The target is a DUF3813 domain-containing protein from Bacillaceae, and the sequence used here may represent a single domain of it. The binding site runs along its helices and onto the loop at its C-terminus.

Target sequence: MANRHFQLAREAVEKAQQMAASGQTDLQNQIEIATNNLSAAFHQSTSAEKEQLTSYQQTIQELSHESSNKPF

The binder is an 86-residue miniprotein that lays its first helix along this site, while its third helix meets the terminal loop.

Starting binder sequence: SNANLSPEEDEAKDAKKLLRFPFIRLRLKLVKIKDAGKASDETLEEIRKSILSIRKIARKNGFKNVIKDAEGLLDLLERIKEMLAQ

A model of the two together, with the target as the first chain:
Amino acid sequence: MANRHFQLAREAVEKAQQMAASGQTDLQNQIEIATNNLSAAFHQSTSAEKEQLTSYQQTIQELSHESSNKPF
Amino acid sequence: SNANLSPEEDEAKDAKKLLRFPFIRLRLKLVKIKDAGKASDETLEEIRKSILSIRKIARKNGFKNVIKDAEGLLDLLERIKEMLAQ
């Protein structure tokens, strides 16, 4: 039970990475889902879990940043 | 874990990490507006105020990378406003 938000966040981030690697068009929606799950997990986590979530947060931040930096 | 951090150091570390989530959400909003090619002036002003609020918090706490990212997001917002005005 205590790890449910963490597991959801991990799954959502991993799906976003797979979608980015395959060039899927729904990536932005998946990034939003992952961000919401990470935020929820962060609020409910121990310090050790927060360190692991920080790595996932950085992954999602990088995917989001790449999406926003495309030329107009 | 870093269990020997003072409560103040732990709080600052958490606050910096928590600021990244609003940033990601704001960037996603801007990308969606760019892709849709439209947004009301009210929506754009709300986004600007949100970015400025994050920058204010980051300046108060000395989070230099967050300040830099906020300024980049403001630049992205202005470029999107220019695109929409065409």

All structures and binding effects described here are computed rather than measured. Each design mutates the parent sequence, meaning the best binder so far.

Binder Lys17, in the first helix, rests against target Phe42 and Thr54 and hydrogen-bonds to the latter. Once Lys17Val is made, the predicted interaction is greatly strengthened. Valine gives up that hydrogen bond but keeps both packing partners and a backbone hydrogen bond to target Gln57, while binder Asp69 gains a bond to target Gln61. A compact, uncharged side chain probably suits the Phe42 ring better than lysine does. This design becomes the parent sequence.

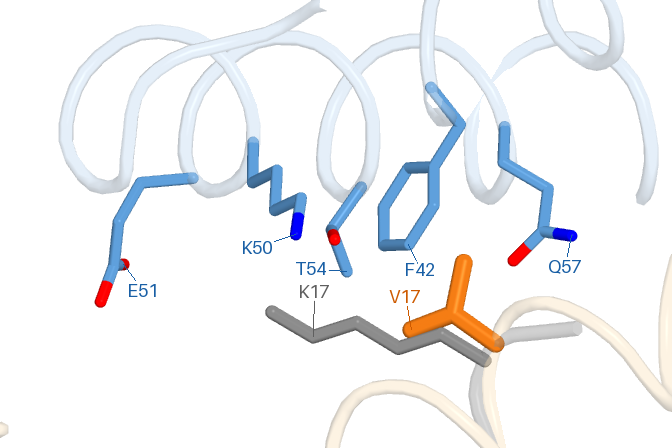
Lys17Val near target Phe42, Thr54 and Gln57, with the old side chain gray, the new one orange and target residues blue. In every panel, a dashed line is a polar contact in that particular model; the text follows the consensus of the predictions, so the two can differ.

Leu18Phe/Ile24Tyr enlarges two binder residues: Leu18, which touches target Phe42 and His43, and Ile24, which sits among target Thr35, Ile60 and Gln61. The outcome for predicted engagement is a large loss. No reliable arrangement of the complex emerges, so crowding by either ring is only a conjecture.

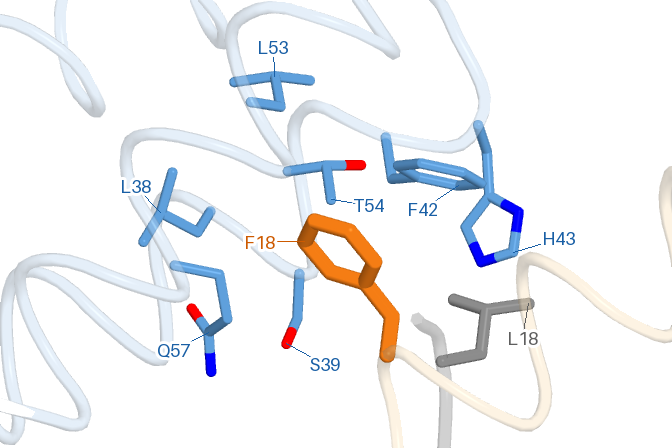
Leu18Phe beside target Phe42 and His43.

Binder Phe21 lies against target Leu38, Ser39 and Gln57, and binder Met83 against target Phe72. Phe21Leu/Met83Tyr: essentially no change in predicted binding. Both replacements retain these partners, and Leu21 also reaches target Thr35, suggesting that an aliphatic group can stand in for the ring. The parent sequence is kept.

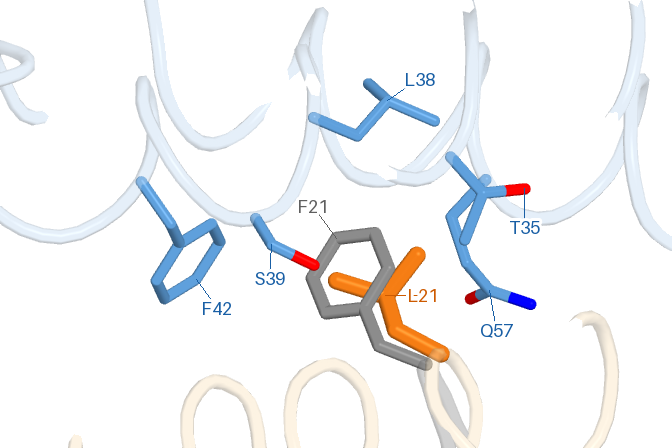
Phe21Leu among target Thr35, Leu38, Ser39 and Gln57.

Binder Lys13 forms a salt bridge with target Glu51, and binder Leu18 contacts target Phe42 and His43. Once Lys13Arg/Leu18Met is made, the modelled interaction is strengthened. Arg13 only grazes Glu51, Met18 stays on Phe42, and binder Arg20 now leans on target Gln61. Flexible methionine may fit the ring better, but the contacts single out neither mutation. Both are carried forward.

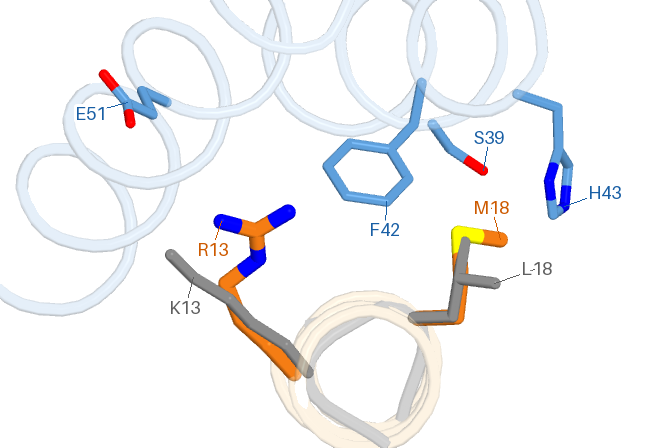
Lys13Arg/Leu18Met with target Phe42, His43 and Glu51.

Ile24Gln/Lys32His replaces the isoleucine lodged against target Thr35, Ile60 and Gln61, along with a lysine paired with target Glu32. The computed outcome is a large loss of engagement. Gln24 hydrogen-bonds to target Ser64 but leaves Gln61, and His32 hardly reaches Glu32. Burial of a polar amide and loss of the salt bridge could each be responsible.

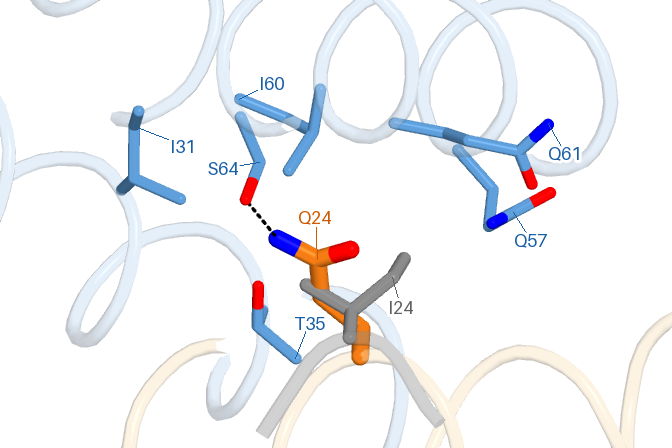
Ile24Gln among target Thr35, Ile60, Gln61 and Ser64.

Ile24Val/Arg79Pro shortens the same isoleucine and replaces a third-helix arginine that lies on target Phe72. The prediction: a much worse binder. Val24 keeps the partners of isoleucine, whereas Pro79 makes no lasting target contact. Proline lacks the backbone NH that a helix needs and is the likelier cause, although valine may contribute.

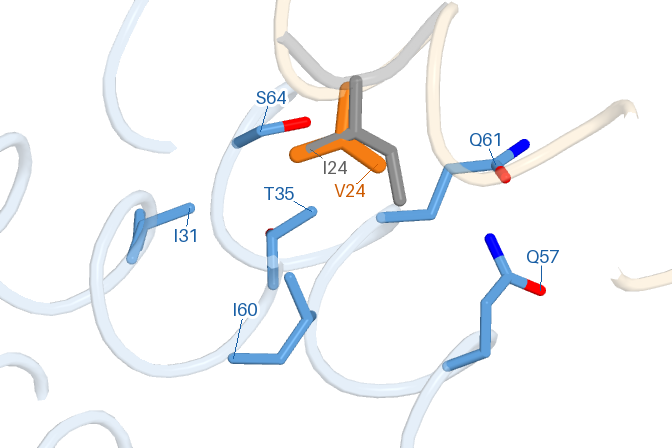
Ile24Val facing target Thr35, Ile60 and Gln61.

Binder Leu28 covers target Gln28, Ile31 and Glu32. Once Leu28Asn is made, the predicted interaction is undermined. Asparagine hydrogen-bonds to the backbone of target Gln28 but loses contact with Glu32. The new bond probably does not repay the cost of stripping water from an amide beside the nonpolar Ile31.

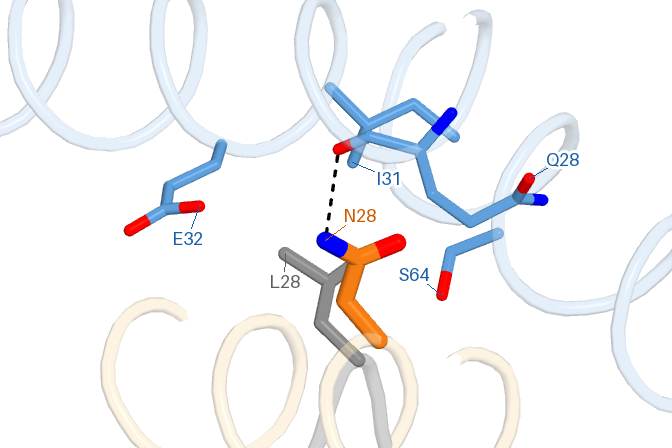
Leu28Asn against target Gln28, Ile31 and Glu32.

Val31Thr puts a hydroxyl in place of a methyl group where the binder meets target Gln28 and Ser68. The expected outcome for engagement is no appreciable change. Threonine keeps both contacts, presumably because its branched shape resembles that of valine. The mutation is not retained.

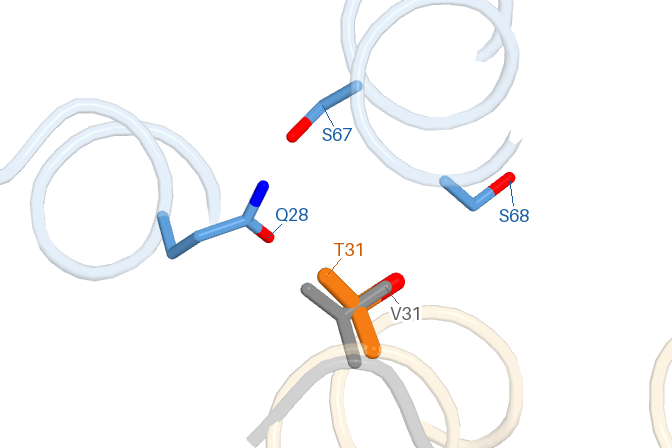
Val31Thr near target Gln28 and Ser68.

Binder Arg13 lightly contacts target Glu51, and binder Ile80 presses on target Phe72. Arg13Phe/Ile80Ala: a worse binder, by prediction. Phe13 merely brushes target Phe42 and Thr54, Ala80 scarcely reaches Phe72, and binder Arg79 loses its contact with that ring. Looser packing around the target's terminal phenylalanine is a plausible cause, though the two mutations cannot be separated.

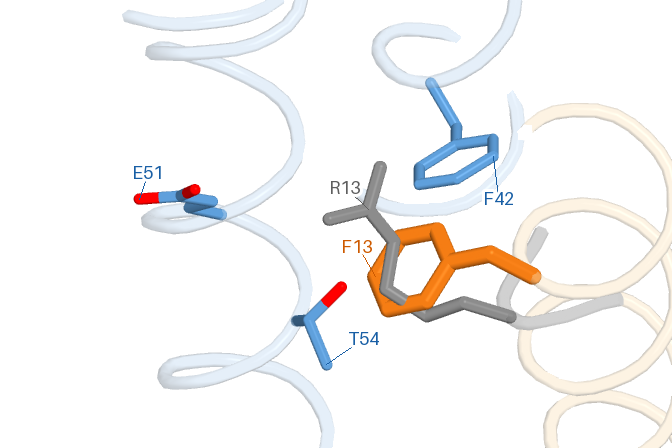
Arg13Phe with target Phe42, Glu51 and Thr54.

Binder Val17 touches target Phe42 and Thr54, while binder Phe23 has no consistent target partner. Once Val17Ala/Phe23Val is made, the computed interaction is strengthened. Ala17 keeps Phe42 but releases Thr54, and Val23 just grazes target Gln61. Binder Asp10 and Arg13 gain hydrogen bonds to target Ser47, although Arg13 also approaches the like-charged target Lys50. The smaller side chains may let the helix settle differently, and both enter the parent sequence.

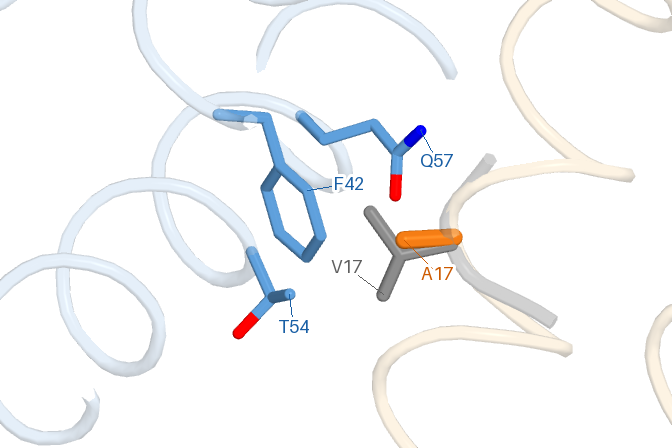
Val17Ala beside target Phe42, Thr54 and Gln57.

Ala17Glu/Lys34Val alters two binder residues that rest on aromatic rings, target Phe42 and Phe72 respectively. The outcome for modelled engagement is a large loss. Glu17 contacts Phe42 and Thr54 but lacks the backbone bond to target Gln57, and Val34 shifts to target Pro71. A penalty for charge beside Phe42 would agree with the earlier result for lysine, though losing the Phe72 contact may also matter.

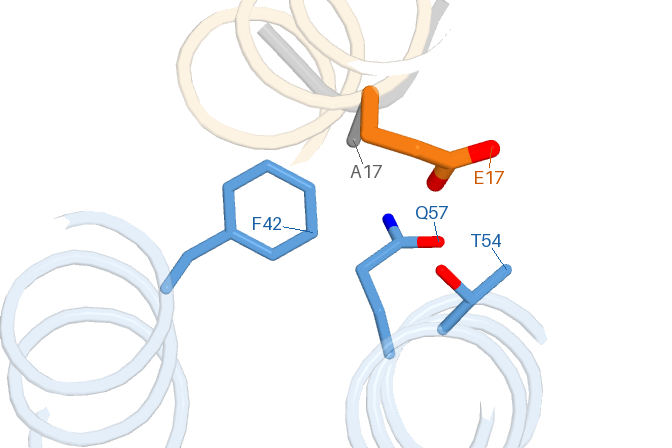
Ala17Glu beside target Phe42, Thr54 and Gln57.

Binder Leu28 and Val31 together span target Gln28, Ile31, Glu32 and Ser68. Leu28Asn/Val31Ala: weaker predicted binding. Asn28 again bonds to the backbone of target Gln28, now its only partner, and Ala31 makes little contact. Since asparagine alone is unfavorable, alanine need not be adding to the loss.

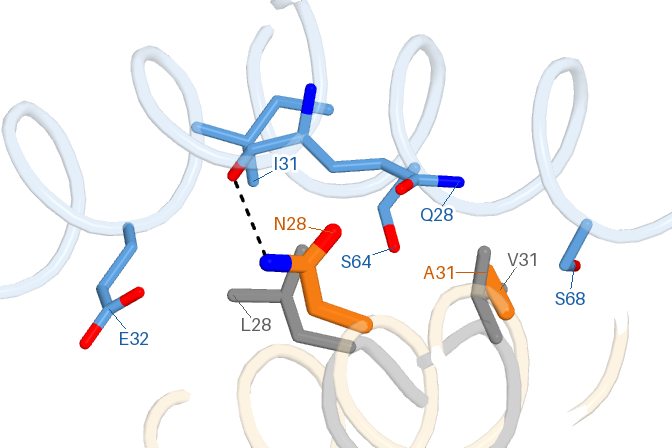
Leu28Asn/Val31Ala with target Gln28, Ile31, Glu32 and Ser68.

Asp10Glu/Leu28Ala lengthens the aspartate bonded to target Ser47 and truncates the same leucine. Once these mutations are made, the predicted interaction is preserved much as in the parent sequence, which is kept. Glu10 maintains the hydrogen bond, and Ala28 touches only target Glu32. Unless Glu10 compensates, the trouble with asparagine appears to be its polarity more than lost bulk.

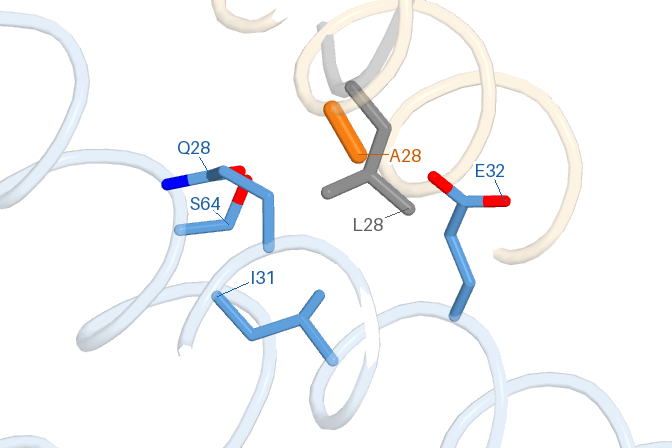
Leu28Ala opposite target Gln28, Ile31 and Glu32.

Ala17Val/Arg79Lys changes the alanine on target Phe42 and the arginine on target Phe72. The outcome for computed engagement is essentially no change, and neither mutation is adopted. Val17 regains target Thr54 and Lys79 stays on Phe72, while binder Asp10 and Arg13 lose hydrogen bonds to target Server47. Alanine and valine seem about equally suitable, which hints that Phe23Val contributes to the earlier gain.

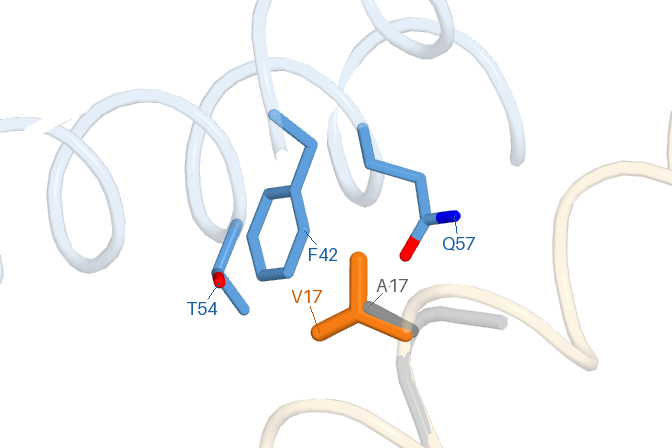
Ala17Val near target Phe42, Thr54 and Gln57.

Binder Arg20 lies along target Gln57 and hydrogen-bonds to target Gln58 and Gln61, while binder Arg79 meets target Phe72. Arg20Leu/Arg79Lys: about the same predicted binding. Both new residues preserve the packing, but leucine cannot make the hydrogen bonds. These may be worth little because water competes for them. The parent sequence stands.

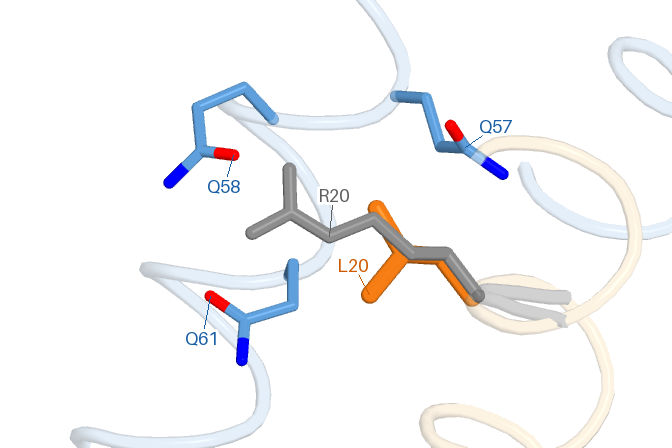
Arg20Leu alongside target Gln57, Gln58 and Gln61.

Leu28Met substitutes an unbranched chain for the leucine on target Gln28, Ile31 and Glu32. Once it is made, the modelled interaction is roughly preserved. Methionine keeps those partners and adds target Ser64, consistent with a patch that accepts nonpolar groups of several sizes. Leucine remains in the parent sequence.

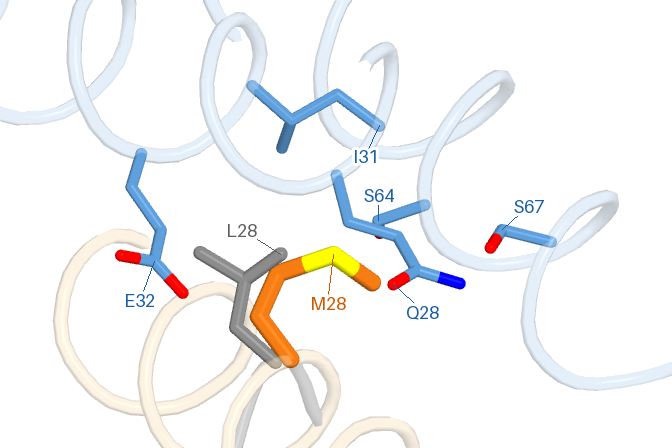
Leu28Met among target Gln28, Ile31, Glu32 and Ser64.

Phe21Ser places a small polar group where the binder's ring contacts target Leu38, Ser39, Phe42 and Gln57. The outcome for predicted engagement is a large loss, and the binder can no longer be placed with confidence. Given the apparent tolerance for leucine, this position probably needs hydrophobic bulk more than aromaticity.

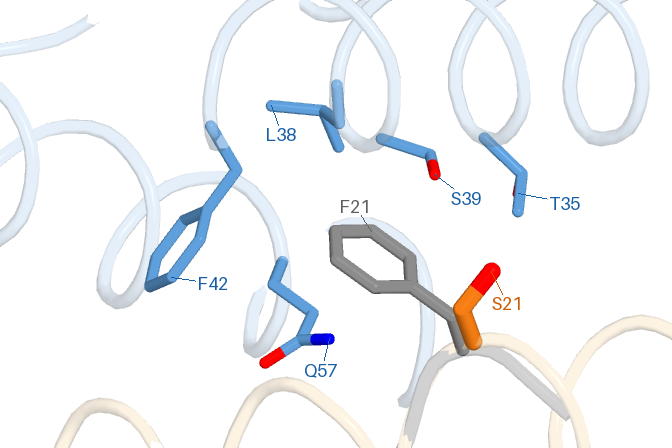
Phe21Ser laid onto the pose of the parent sequence, near target Leu38, Ser39, Phe42 and Gln57.

The best design overall is Lys13Arg/Lys17Ala/Leu18Met/Phe23Val. It is predicted to bind far better than the starting sequence, through a confidently modelled interface.

Final binder sequence: SNANLSPEEDEARDAKAMLRFPVIRLRLKLVKIKDAGKASDETLEEIRKSILSIRKIARKNGFKNVIKDAEGLLDLLERIKEMLAQ

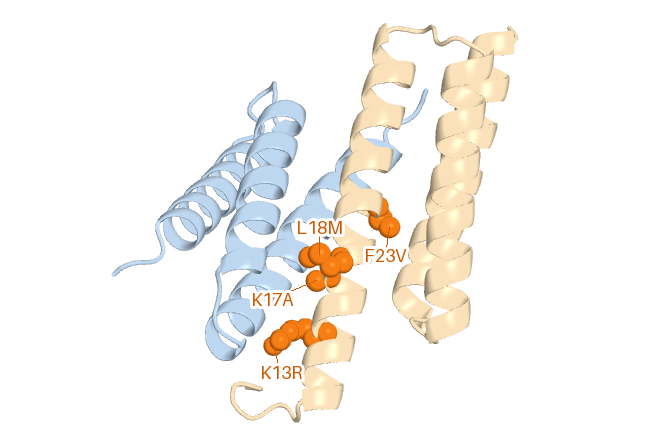
The final complex, with the target pale blue, the binder pale orange and side chains that differ from the start as orange spheres.

The predictions favor a binder whose first helix presents a nonpolar face to the target surface around Leu38, Phe42 and Ile60. This calls for a small, uncharged residue such as alanine or valine at binder position 17 and a substantial hydrophobe at 21. Isoleucine is the safest choice at 24, although every replacement there comes with a second mutation. Position 28 accepts leucine, methionine and apparently alanine. Binder Arg13, Met18 and Val23 belong to favorable pairs of mutations, without individual proof, while positions 20 and 31 allow some variation.

At the margins, the predictions favor keeping the salt bridge from binder Lys32 to target Glu32, and an intact third helix with sizeable side chains at 76, 79, 80 and 83 around target Phe72. They argue against charge at 17 and small polar groups at 21 or 28 and, less certainly, against aromatic rings at 18 and 24 together or proline at 79.